Q: What is the starting design, and how does it sit on its target?

The target, an anti-sigma factor antagonist from Micromonospora: MTDSGDRFSVVMEVLDHAVELRPVGEIDIATVSAFRAALWAAPARPVVRVDLSCVPLLSAAGVRALAAAHLRVRARGGELVLVDPAPVVARVLRVTGLHRVVPVRESGRARELLTCVAA

The starting binder, a 93-residue minibinder: SVPESALMQLAQLLGFDNLPPEGKREVLKFIKKFSKLTKKKEKRKLVKKFKKEFKKFVEEKEAEGDANPDDIEFYEVLLLLFPAAVTENFIDN

Predicted structure:
């Protein structure tokens, strides 16, 4: 837990059959490089889950980063899955068509905005 | 069918303006042809055709030592999203 408050970060959890990535903060032109670096650093697993529940904004640069990650993960035999986008982010995924290319799921976990800073 | 303007808007959001002139010309040609098609089978054939053409274009650029990784990613992302985009209604996008 840190008092830094508004820094963009990506929490990564490596499991036996999945890698879970949880970006925290806006994904836009200023932060997308850090997001891409985290996606690239993820070890190979059959499933790569990107938890979008702590992302209040996803720009077109972020959509492009996710699309590129999908292609990279698929090329190595895995599957990229997006989890729990907020309504505004879900709209961006729909407008760009990404939601038809990359599975978008509701986790069933009670993740709320409050957990983004307390975790 | 998806309007030409909606396809162009998506291309611009993905970084169309950063392409070299010949890449822009090829993307515009694809958008124009794609927007005129109404049958799914024809749309899929056109996508397959341009997938091959962009791959050849990239290979030529690599052979010339002139490949730009951002352009290559743009083409791959465009070809990934455009089939999904044309199966959705983009009216008002």

A: The binder's fourth helix runs from target Arg36 and Arg64, across a nonpolar patch around Ala67, Leu71 and Leu98, to Arg100. Its first helix adds contacts with target Ala60, Arg64 and Thr96. All structures and outcomes here are computed predictions, judged at the interface, rather than measurements. Each mutant alters the running best binder, initially this one, and is compared with it.

Q: What happens with E73W and L81Q? Glu73 forms salt bridges with target Arg36 and Arg64 and touches Ala68, while Leu81 rests against target Leu98.

A: The pair is computed to be strongly unfavorable, and the binder cannot be placed reliably. Tryptophan gives up the negative charge and glutamine puts a polar group at a nonpolar contact, so either could be responsible.

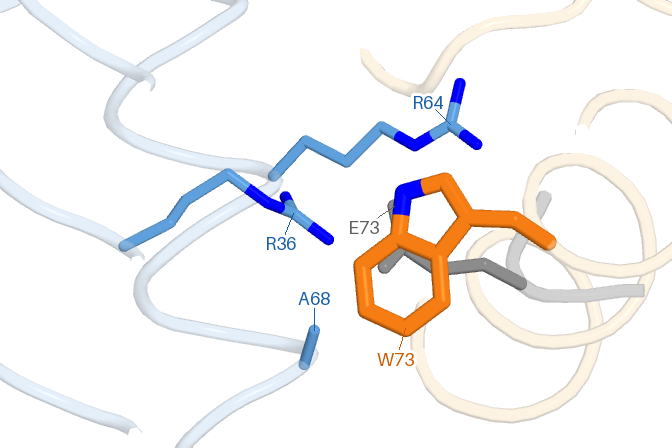
E73W overlaid on the earlier pose near target Arg36, Arg64 and Ala68, with the old side chain gray, the new one orange and target residues blue. Each close-up shows one of several predicted models, with close polar atoms joined by dashes; the description keeps to bonds found in a majority of the models.

Q: And L14R with L81R? Leu14 makes a backbone hydrogen bond to target Arg64, and Leu81 touches target Leu98.

A: This is a far poorer predicted binder, with no dependable pose. Both replacements bring positive charge toward an arginine-rich surface, which may repel them.

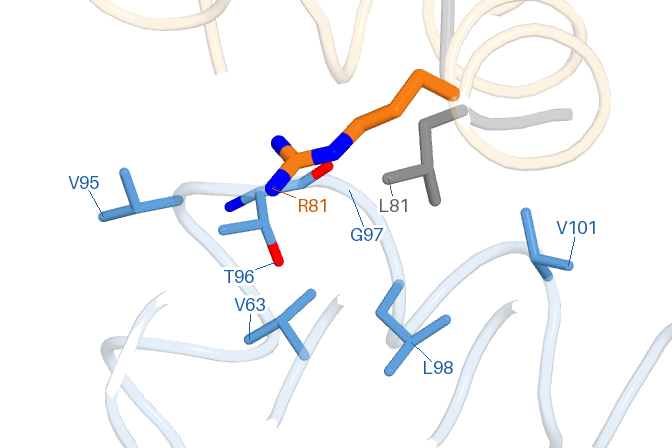
L81R overlaid on the earlier pose near target Val63, Leu98 and Val101.

Q: What about E73Q with V77A? Glu73 pairs with target Arg36 and Arg64, and Val77 lies against Arg64 and Ala67.

A: The modelled interaction gets much weaker. Gln73 hydrogen-bonds to target Arg36 but cannot form salt bridges, and Ala77 keeps Arg64 while losing Ala67. Binder Asp70 now pairs with Arg36, apparently without making up for the lost charge or bulk.

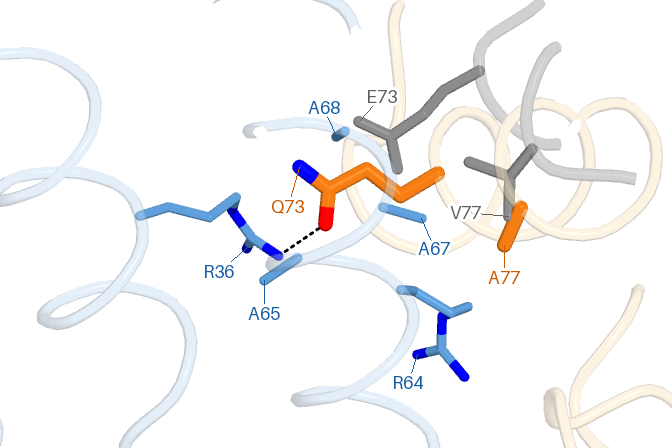
E73Q and V77A with target Arg36, Arg64, Ala67 and Ala68.

Q: How do L14A and L81F fare, replacing the leucines at target Arg64 and Leu98?

A: They come out far behind in the prediction, and the binder's position becomes uncertain. Both side chains stay nonpolar, so size or shape may matter, though the two effects cannot be separated.

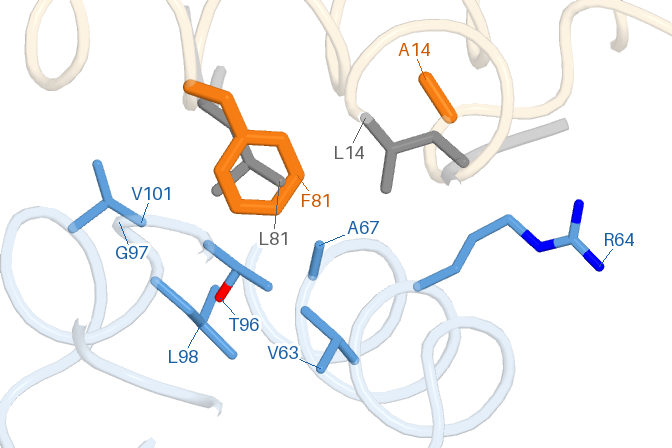
L81F and L14A near target Arg64, Thr96 and Leu98.

Q: Ala84 sits against target Gly97 and Arg100. What does A84L do?

A: It is predicted to destabilize the complex greatly. Leucine keeps both contacts and also reaches target Val101, but its bulk probably prevents the helix from settling close to the Gly97 loop.

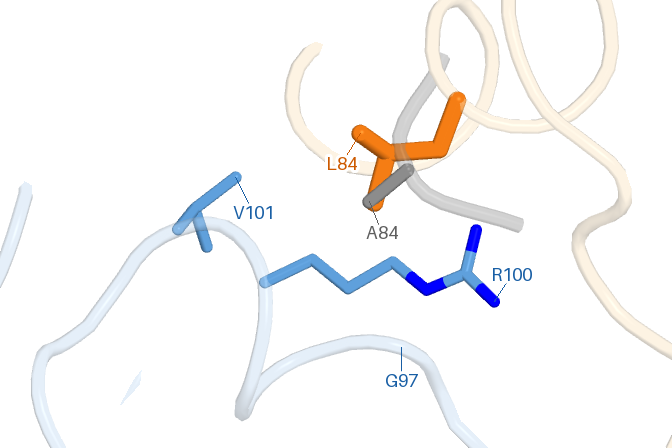
A84L with target Gly97, Arg100 and Val101.

Q: And L10T, where the first helix's Leu10 touches target Thr96?

A: The modelled interaction weakens sharply. Threonine makes no lasting contact with the target, plausibly because it is shorter and more polar. It is also less suited to a helix.

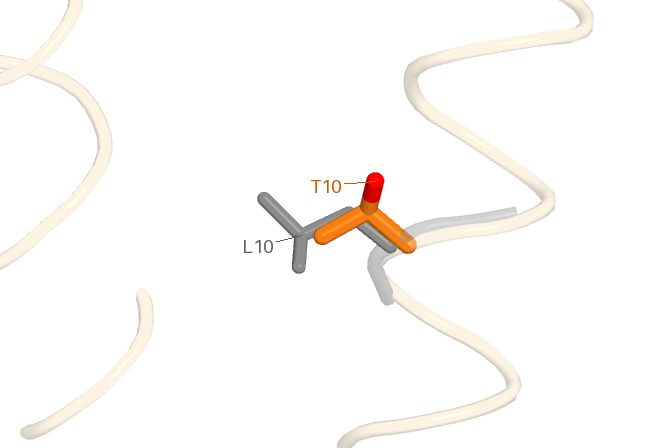
L10T, with no target residue close enough to draw.

Q: What does E73L do alone, replacing the glutamate that pairs with target Arg36 and Arg64?

A: It is computed to be highly unfavorable, leaving no trustworthy pose. Leucine has similar bulk but no charge, which suggests that these arginines need an acidic partner.

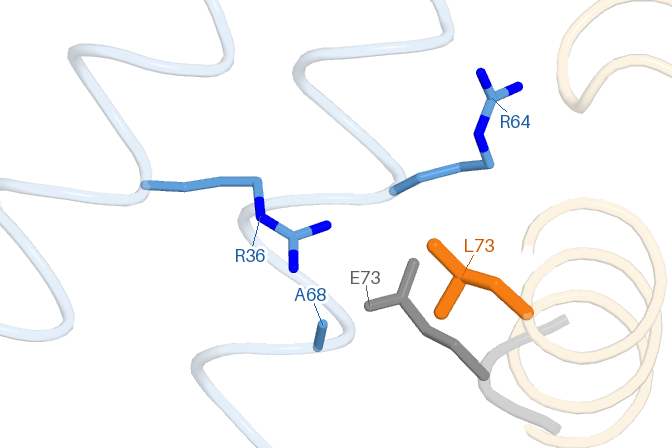
E73L near target Arg36, Arg64 and Ala68.

Q: What about E4P with F82G? Neither Glu4 nor Phe82 has a steady contact with the target.

A: This mutant is a better predicted binder and becomes the running best. Neither new residue engages the target steadily either, so contacts do not explain the gain, and neither replacement can take sole credit.

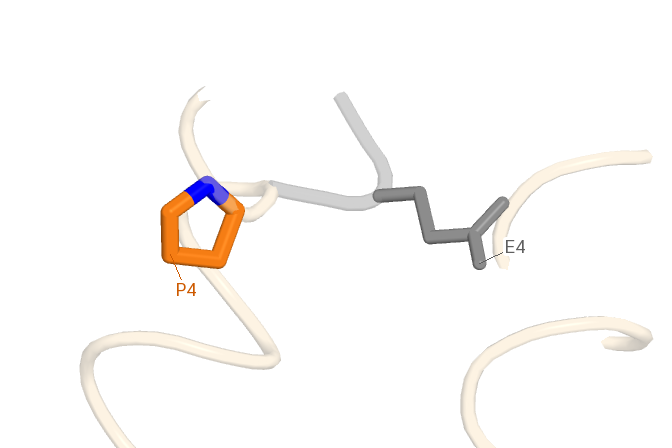
E4P, with no target residue close enough to draw.

Q: Thr87 makes a backbone hydrogen bond to target Arg100. What does T87E do?

A: It is predicted to stabilize the complex and is carried forward. Glu87 forms a salt bridge with Arg100. Meanwhile, binder Leu14 takes over target Thr96 from Leu10, binder Phe74 meets target Arg64, and binder Asp70 and Glu73 leave that arginine. The new charge pair may help, but so may this rearrangement.

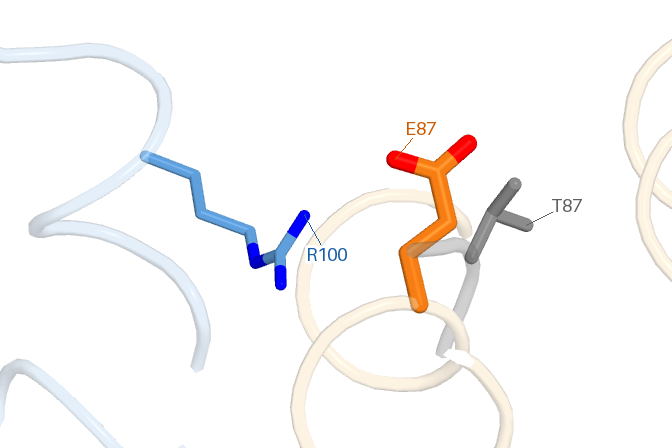
T87E with target Arg100.

Q: And E76A, where Glu76 only grazes target Leu71?

A: The mutant falls far behind in the prediction. The binder adopts a different pose, with Ala76 against target Ala67 and Ala68. Perhaps a small nonpolar residue here lets the helix settle in a less suitable orientation.

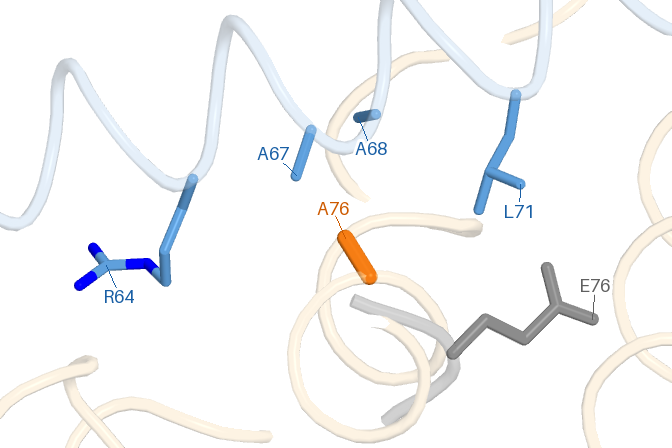
E76A with target Arg64, Ala67, Ala68 and Leu71.

Q: How about L80S with L81H? Leu80 now lies against target Leu71 and Val101, and Leu81 against Ala67 and Leu98.

A: Together they are predicted to destabilize the complex severely, and no convincing pose emerges. Two more polar side chains probably cover this nonpolar patch poorly, though their separate costs are unknown.

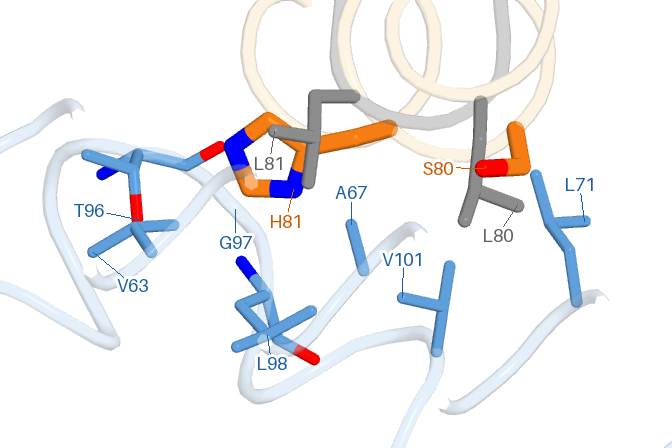
L81H and L80S overlaid on the earlier pose near target Ala67, Leu71, Leu98 and Val101.

Q: Ala85 touches target Thr96. What happens with A85I?

A: The result is a much poorer predicted binder. Ile85 still touches Thr96, but binder Leu14 gives way to Leu10 there, and binder Phe74 and Val77 lose target Arg64. The branched side chain may wedge the helix out of position.

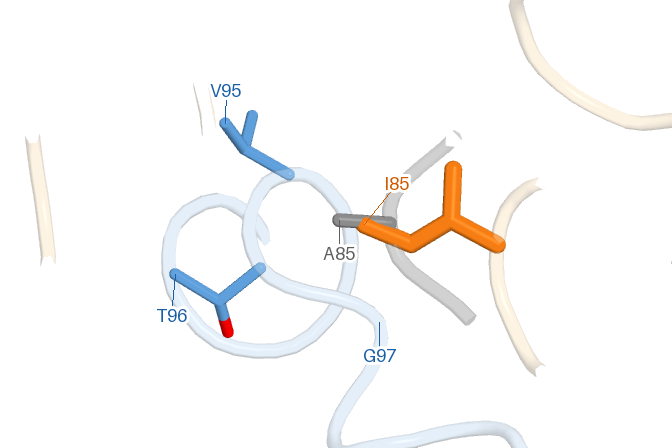
A85I with target Val95, Thr96 and Gly97.

Q: What about E88A? Glu88 forms salt bridges with target Arg94 and Arg100 and a hydrogen bond with His99.

A: The modelled interaction is essentially unchanged, and the running best keeps Glu88. Alanine retains only a contact with Arg100, while binder Glu73 gains a salt bridge with target Arg72. Either that compensates, or Glu88's polar bonds add little over contact with water.

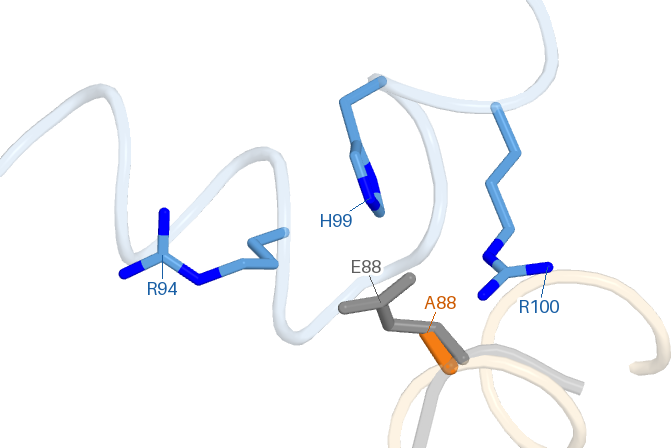
E88A with target Arg94, His99 and Arg100.

Q: And L81D, at the leucine touching target Ala67 and Leu98?

A: It is computed to be very unfavorable, with no reliable placement. Burying a carboxylate against nonpolar side chains is likely costly, even with arginines elsewhere on the surface.

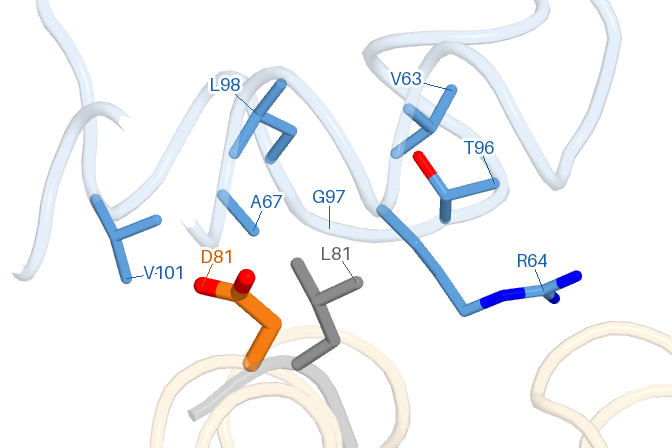
L81D overlaid on the earlier pose near target Val63, Ala67, Leu98 and Val101.

Q: What do E73D and E88L do? Glu73 pairs with target Arg36 and touches Ala68, while Glu88 bonds with target Arg94, His99 and Arg100.

A: The modelled interaction gets far weaker, and the pose is unresolved. Aspartate keeps the charge but may be too short. Since alanine is tolerated at 88, any harm from leucine would more likely reflect bulk than lost charge.

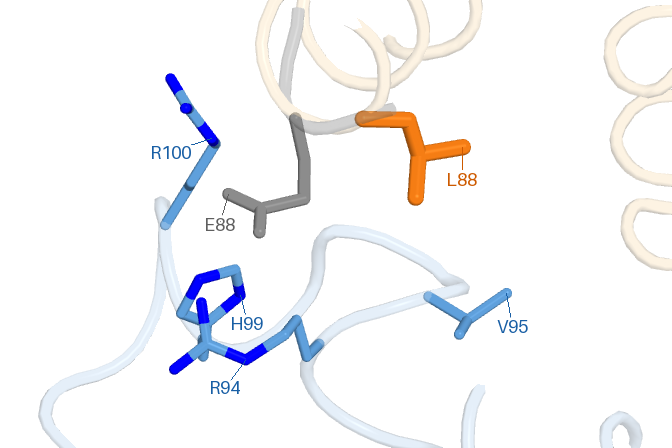
E88L overlaid on the earlier pose near target Arg94, His99 and Arg100.

Q: How about E87Q with E88W, where both glutamates pair with target Arg100?

A: This mutant comes out well behind in the prediction. Gln87 only brushes Arg100, Trp88 finds no steady partner, and binder Leu14, Phe74 and Val77 each lose a contact. Removing both charges, or adding the large ring, may unseat this end of the helix.

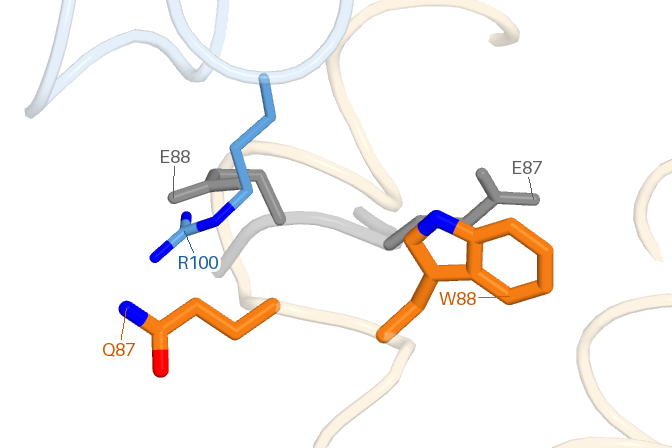
E88W and E87Q with target Arg100.

Q: And E76K with E87T? Glu76 grazes target Leu71, and Glu87 pairs with target Arg100.

A: The mutant comes out about level in the prediction, so neither replacement is kept. Lys76 still skims Leu71, and Thr87 hardly reaches Arg100. Position 76 may need length more than a particular charge. The salt bridge from 87 looks dispensable here, unless lysine offsets its loss.

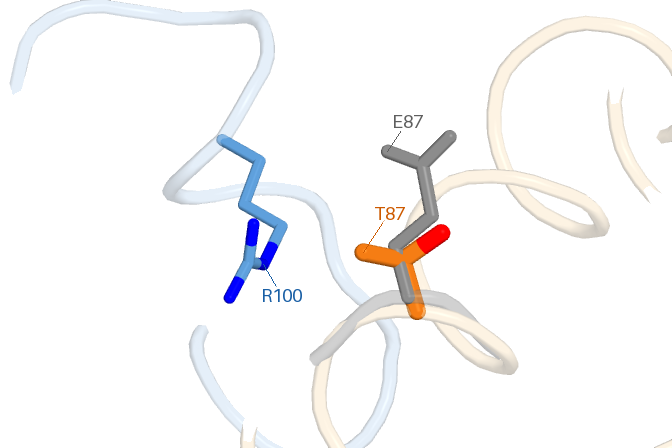
E87T with target Arg100.

Q: Which design is best overall?

A: The one carrying E4P, F82G and T87E, a far better predicted binder than the start, with a confidently modelled interface.

Its sequence: SVPPSALMQLAQLLGFDNLPPEGKREVLKFIKKFSKLTKKKEKRKLVKKFKKEFKKFVEEKEAEGDANPDDIEFYEVLLLLGPAAVEENFIDN

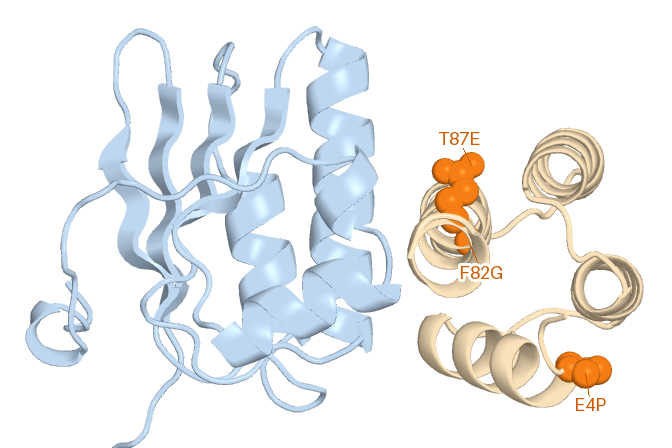
The whole final complex, with the target pale blue, the binder pale orange and side chains that differ from the start as orange spheres.

Q: What does this target want from a binder?

A: The predictions favor a helix with a nonpolar middle and acidic ends. Binder Glu73 supplies a long, negative side chain for target Arg36. Val77, Leu80 and Leu81 cover target Ala67, Leu71, Leu98 and Val101, although only 81 is tested alone. Positions 84 and 85 favor small alanines against target Gly97 and Thr96, and a first-helix leucine also rests on Thr96.

Binder Glu87, Glu88 and Asp92 pair with target Arg100, but the charge at either 87 or 88 appears negotiable. Pro4 and Gly82 are favored as a pair, for reasons the contacts leave open. The predictions argue against uncharged residues at 73, a buried charge at 81, extra bulk at 84 or 85, alanine at 76 and threonine at 10.